# A minibinder against a DUF2787 protein

The binder covered a patch of helices and neighbouring loops on a DUF2787 domain-containing protein from Pasteurellaceae. This surface offered exposed backbone for hydrogen bonding, along with hydrophobic and charged side chains.

Target: MIDHNTIINSIPYPIRSFFEIESMEFEDNEQYQTAIKAFITAVDIINSHCHINKKVVLIFGSRQMQVDIDGIPFSYYIPQPALHLHIRNFIYLNVVESSTLSYESQVGAYLEELVHAFMNARNEELTHKIVELLYPCVKHSAEYGFVRR

Starting binder, 92 residues: MKEFYLDDDDDDDDDVFIFPIIPKGGEKPYLLVIEFDPDDKKRFKLTLYTEDGEEVIDLSRSSSSISMDEVVDIIEALIKKGIPSLDELLKQ

Structure prediction before any mutation:
Amino acid sequence: MIDHNTIINSIPYPIRSFFEIESMEFEDNEQYQTAIKAFITAVDIINSHCHINKKVVLIFGSRQMQVDIDGIPFSYYIPQPALHLHIRNFIYLNVVESSTLSYESQVGAYLEELVHAFMNARNEELTHKIVELLYPCVKHSAEYGFVRR
Amino acid sequence: MKEFYLDDDDDDDDDVFIFPIIPKGGEKPYLLVIEFDPDDKKRFKLTLYTEDGEEVIDLSRSSSSISMDEVVDIIEALIKKGIPSLDELLKQ
């Protein structure tokens, strides 16, 4: 099973303390292993160009689930058509759905959330252009999100 | 389409990026502050600060503001060429 320990141990040690990981248990198969690799690729990209200087809470799961943080249970729902959701220092990742996309689309979608979080990025159009700049093998489509260029 | 719930979607003055950028060849991060022109949401004012908050360059100088494409060009120059490349861009 892939859990929060699997994910946190994959984050580069010098920045690991900035990432608080909550996770459902995922089956240890090629699809979810690839999803975690896509996330780490996005982390590596942002870390290369952006000074990671604040803590974020990432929740690896589905569009809707209950999570426990510090013993406090709560539920979230990521509204359609979004795959992922960033609010304040929380990033909710719908890995169940996003893991069915191409590797490049997964990286782009993860990187978008990291740009929102670490650059205080609230303008969608500029955020998309920054993701395209940092990861040029994707392009943003209003209909399909990030797709291979 | 990806949509985010932003607490500031009804506040025109909250449109600021704060990008702790690592320029090419740099050992220290800089703080790239990107603000919307209050009179035109398609234009921006850029300022580059050192880590300790001292202003380095007003990248859109005076009352002049720049386009989103120019913002992206400046970010690209910082990432791929470093701080010295800004002299060439700002002369244009």

Every verdict on binding came from scoring a predicted interface, so structures and outcomes alike were computed, not measured.

The binder's first strand ran past target M119 to N123 and reached target C50 and H51, forming hydrogen bonds along the way. Its helix lay against target E125, L126, K129, I130 and L133. Each design below was made from the best design so far, and all swaps were in the binder.

## The strand and the helix

F4L, F19M and M68I together scored below the starting design. Position 4, in the N-terminal loop, only grazed the target with either residue. On the strand, F19 had packed against target C50 and M119, whereas methionine left C50 for A121 and I130. The binder shifted, and its I18 lost a backbone hydrogen bond to target M119. In the helix, I68 kept methionine's partners, so the missing aromatic ring at 19 was a plausible but unproven cause.

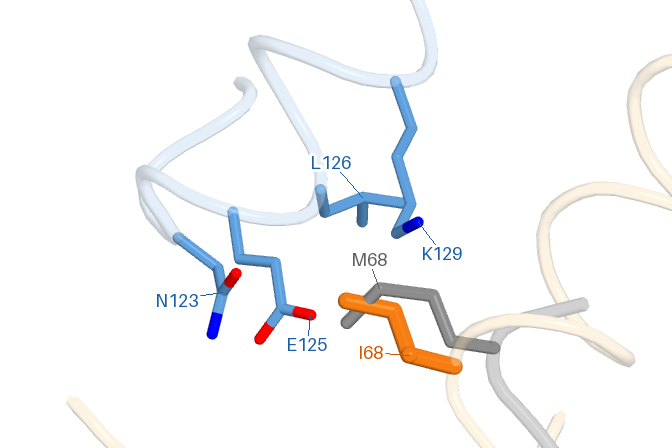
M68I beside target E125, L126 and K129, with the old side chain gray, the new one orange and target residues blue. In every panel, a dashed line is a polar contact in that particular model; the text counts only contacts that most of the models share.

The combination of M1K, D8N and M68T also fell below the start. Position 1 remained peripheral, while neutral N8 gave up a salt bridge to target R122. Threonine, shorter and more polar than methionine, no longer reached target K129, and binder F44 lost target L126. Either the salt bridge or the packing could have accounted for the drop.

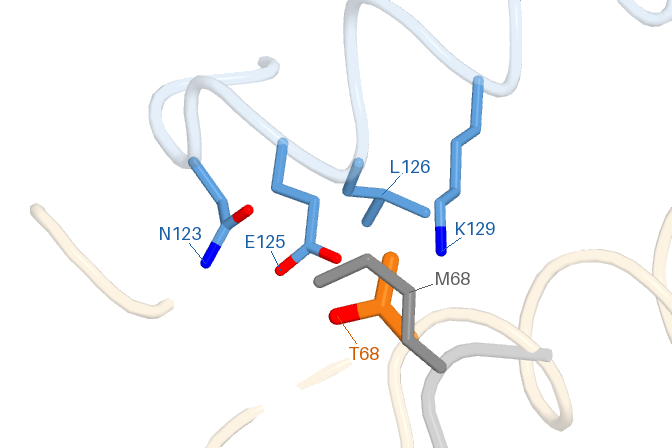
M68T with target N123, E125, L126 and K129.

## The N-terminal loop and the packing beyond it

D8Q alone scored level with the start. Glutamine lost the salt bridge to target R122 and found no steady partner. That charge pair therefore seemed dispensable, perhaps because water competes well for charges on a flexible loop.

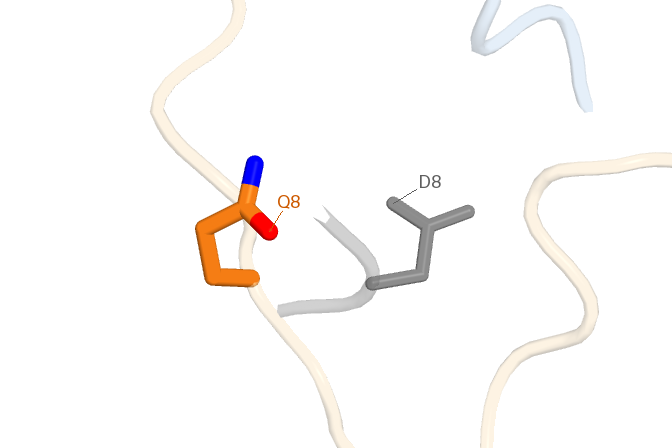
D8Q, with the old binder laid onto the new pose and no target residue close enough to draw.

With F4H, Y5G and P20V, the score dropped far below the start. Both loop positions lost their faint contacts. On the strand, V20 kept proline's backbone hydrogen bond and packing with target H51 but lost C50, and the binder moved. Replacing a rigid proline and introducing a glycine may have loosened the chain, although the swaps could not be judged separately.

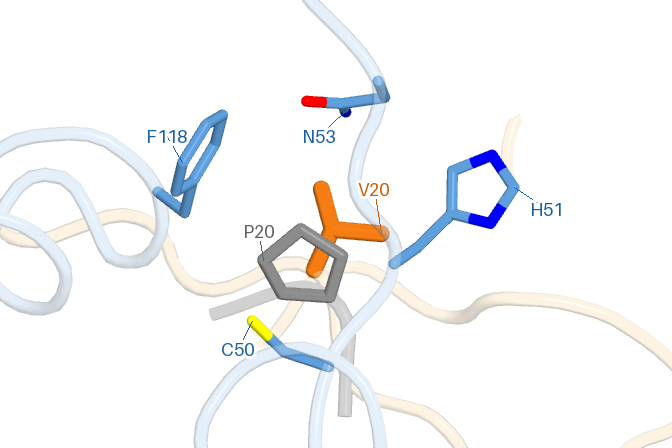
P20V among target C50, H51, N53 and F118.

K2M left the score about where it was. Lysine had only brushed target A82 and L83, and methionine made no lasting contact. The pose shifted, but there had been little to lose at this position.

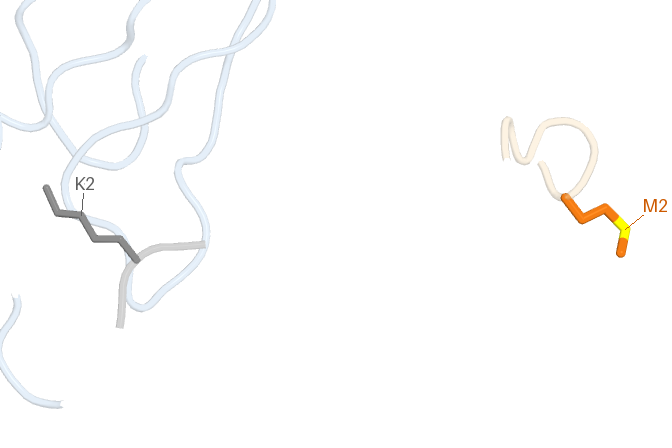
K2M in an overlay of the old binder on the new pose, with no target residue near enough to show.

A design carrying P29Y, F44L and M68H scored below the start. Y29 rested on target H51 as proline had, but leucine on the third strand lost phenylalanine's contact with target L126. H68 gained a hydrogen bond to target E125 while losing K129, and the binder shifted. The new polar bond apparently did not offset the other changes.

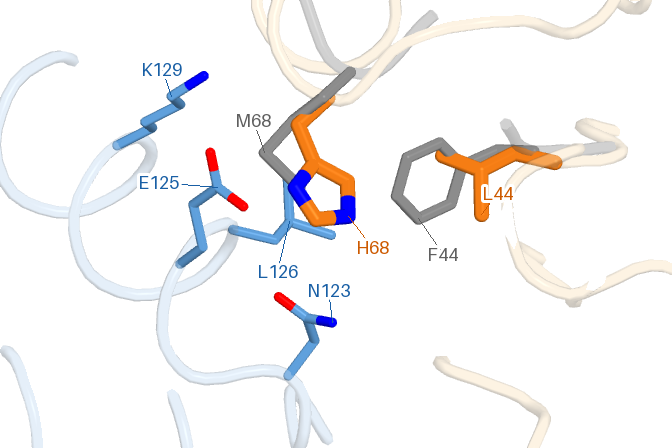
M68H and F44L near target E125, L126 and K129.

M1L, D8Y and I34F made no clear difference to the score. None of the new residues held a steady contact, so the salt bridge to target R122 again disappeared without evident cost. In the shifted pose, binder I22 left target H49 and C50, while F19 picked up H49 and P20 picked up N53, possibly in compensation.

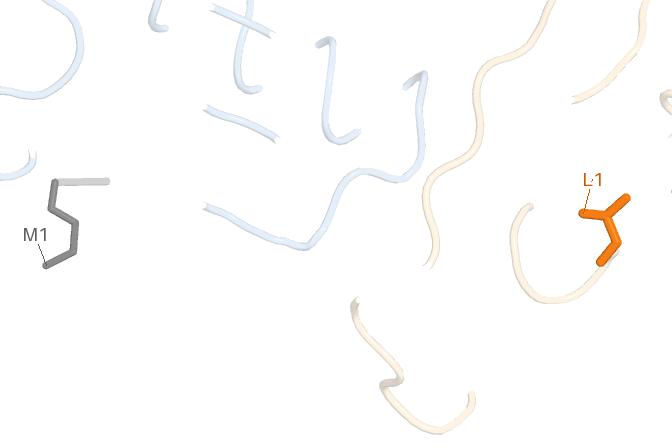
M1L, with the old binder overlaid on the new pose and no target residue within drawing range.

D7N, M68I and I79L likewise scored on a par with the start. Position 7 stayed at the fringe, and L79 met target H49 as isoleucine had. I68 again preserved packing with target E125, L126 and K129. Isoleucine thus appeared tolerable here, which pointed toward F4L or F19M as the cause of the first design's decline.

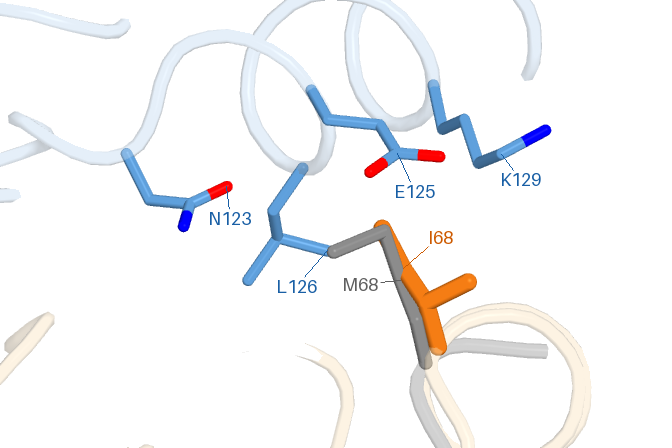
M68I alongside target N123, E125, L126 and K129.

Reversing a charge with K2E produced about the same score. The binder shifted, and glutamate had no steady partner. Like K2M, this suggested that the target was largely indifferent to position 2.

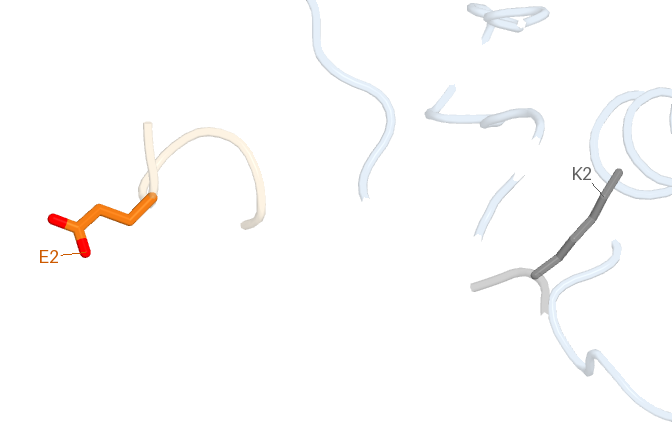
K2E after laying the old binder onto the new pose, with no target residue close enough to appear.

## Along the target's 119–130 segment

M68W, on its own, scored below the start, which was still the best design so far. Tryptophan kept target E125 and L126 but exchanged K129 for N123. The binder moved, breaking hydrogen bonds from its V16 to target N120 and from its I22 to target H49. The broad, rigid ring probably fitted poorly where a slender methionine had lain.

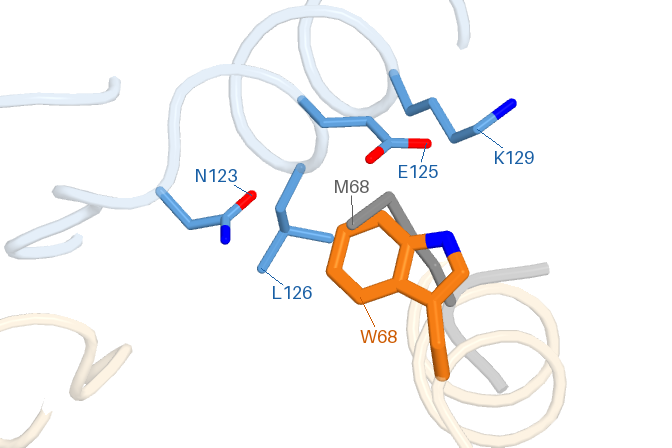
M68W against target N123, E125, L126 and K129.

F17L, F36Q and K41Y scored above the start, and all three were carried forward. On the strand, leucine retained phenylalanine's contacts with target A121, L126 and I130, and traded polar N123 for hydrophobic M119. Q36, on the second strand, also let go of target N123, while loop position 41 had no steady contact before or after. Binder I79 gained target L133. A better fit of leucine among these nonpolar residues was a reasonable explanation, though no design isolated it.

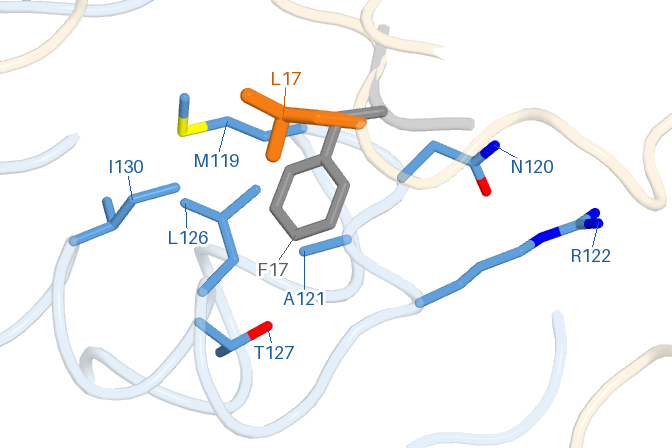
F17L surrounded by target M119, A121, L126 and I130.

Adding D15W lifted the score above that of the new best design, and this swap was kept too. Aspartate, in the loop just before the strand, had scarcely reached target R122. Tryptophan packed against N120 and R122 and made a backbone hydrogen bond to R122, while binder I18 gained one to target N120. An indole ring offers a broad face to arginine and amide side chains, and here it may have steadied the start of the strand.

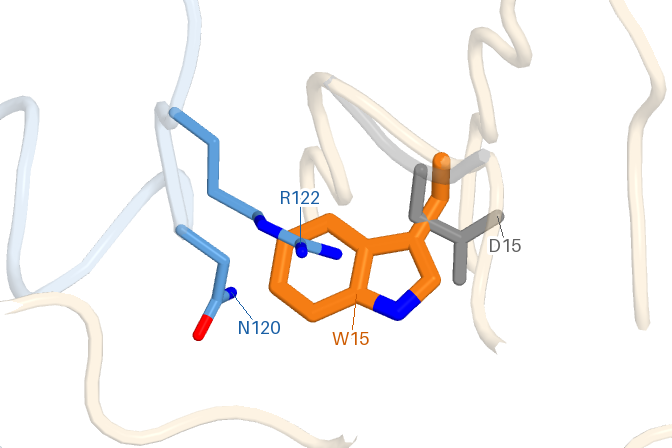
D15W next to target N120 and R122.

I18V, M68T and V72I came in below the best design so far, which now included W15. V18 preserved its hydrogen bonds to target M119 and N120, and I72 still touched target K129. T68, however, lost methionine's packing with target E125 and L126, and binder V71 also left L126. Threonine again looked too short for the position, although it was never tested alone.

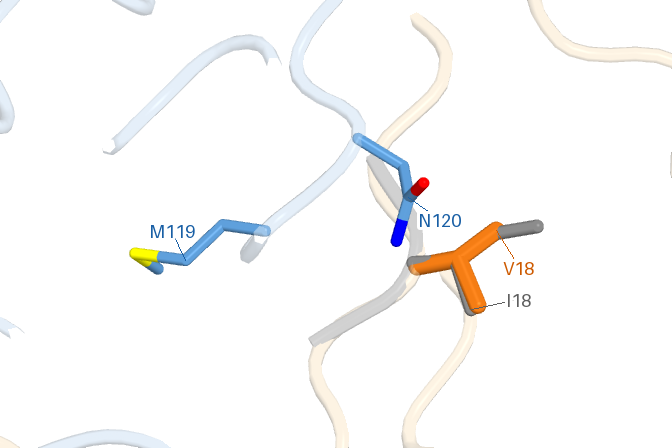
I18V beside target M119 and N120.

## The N-terminus and the strand's hydrophobic face

Together, M1Q, Y5V and D7F scored far below the best design so far. None of the three original loop residues had a steady contact in that design. Afterwards V5 touched target H51, and binder K2 reached target N47 and H49. In the altered pose, binder V16 lost its backbone hydrogen bond to target R122 and L17 lost target A121. The new loop contacts may have come at the strand's expense, but why these swaps moved the binder was unclear.

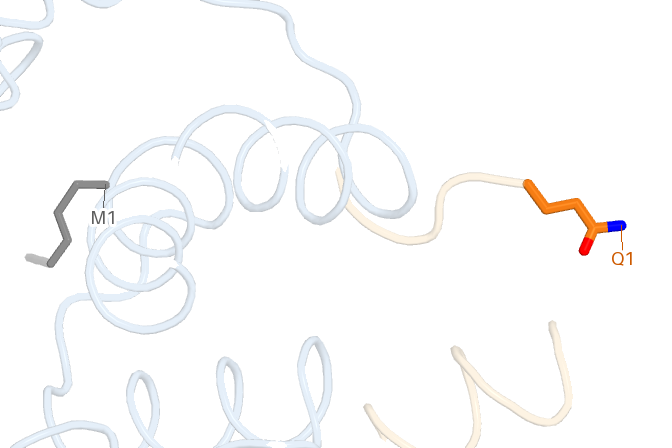
M1Q, with the old binder superposed on the new pose and no target residue near enough to draw.

L17V, F19L and E76K sent the score far below the best design so far. Of leucine's partners, the shorter V17 kept only target A121, losing M119, L126 and I130. L19 kept target M119 but lost H49 and C50, and binder W15 came away from target N120 and R122. In the helix, K76 still packed on target L133. Shrinking two side chains on the same face of the strand probably left the interface underfilled.

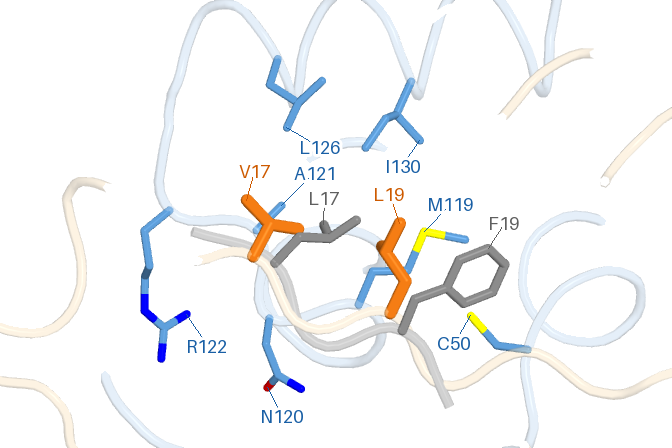
L17V and F19L with target C50, M119, A121, L126 and I130.

## What the target wanted

The best design overall carried D15W, F17L, F36Q and K41Y. It scored above the start and had a confidently predicted interface.

Final binder: MKEFYLDDDDDDDDWVLIFPIIPKGGEKPYLLVIEQDPDDYKRFKLTLYTEDGEEVIDLSRSSSSISMDEVVDIIEALIKKGIPSLDELLKQ

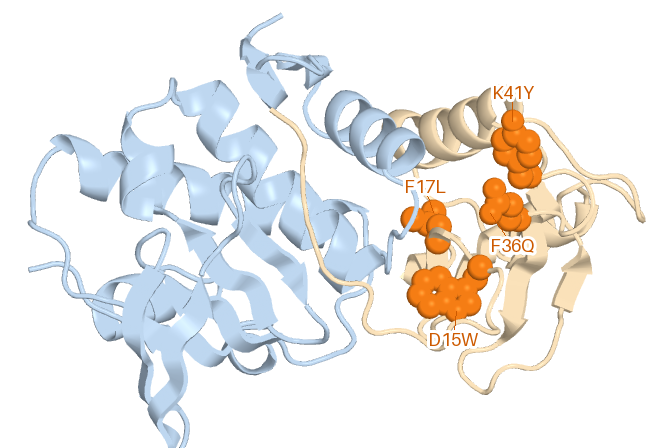
The final complex, with the target pale blue, the binder pale orange and side chains that differ from the start as orange spheres.

The predictions favored a binder strand anchored by backbone hydrogen bonds from V16, I18 and P20 to target R122, M119 and H51. Tryptophan at 15, against target N120 and R122, was the only gain traced to a single swap. The best design also placed leucine at 17 among target M119, A121, L126 and I130, and phenylalanine at 19 against target H49, C50 and M119.

On the helix, the predictions favored a medium-sized nonpolar residue at 68, methionine or probably isoleucine, facing target E125 and L126. Binder V71, V72, I75 and I79 extended the hydrophobic packing.

They argued against tryptophan at 68 and, less certainly because the swaps came in groups, against polar residues there, valine at 17, and replacing F19 or P20. The charges at binder positions 2 and 8 mattered little to predicted binding, yet changing several N-terminal residues at once could displace the strand.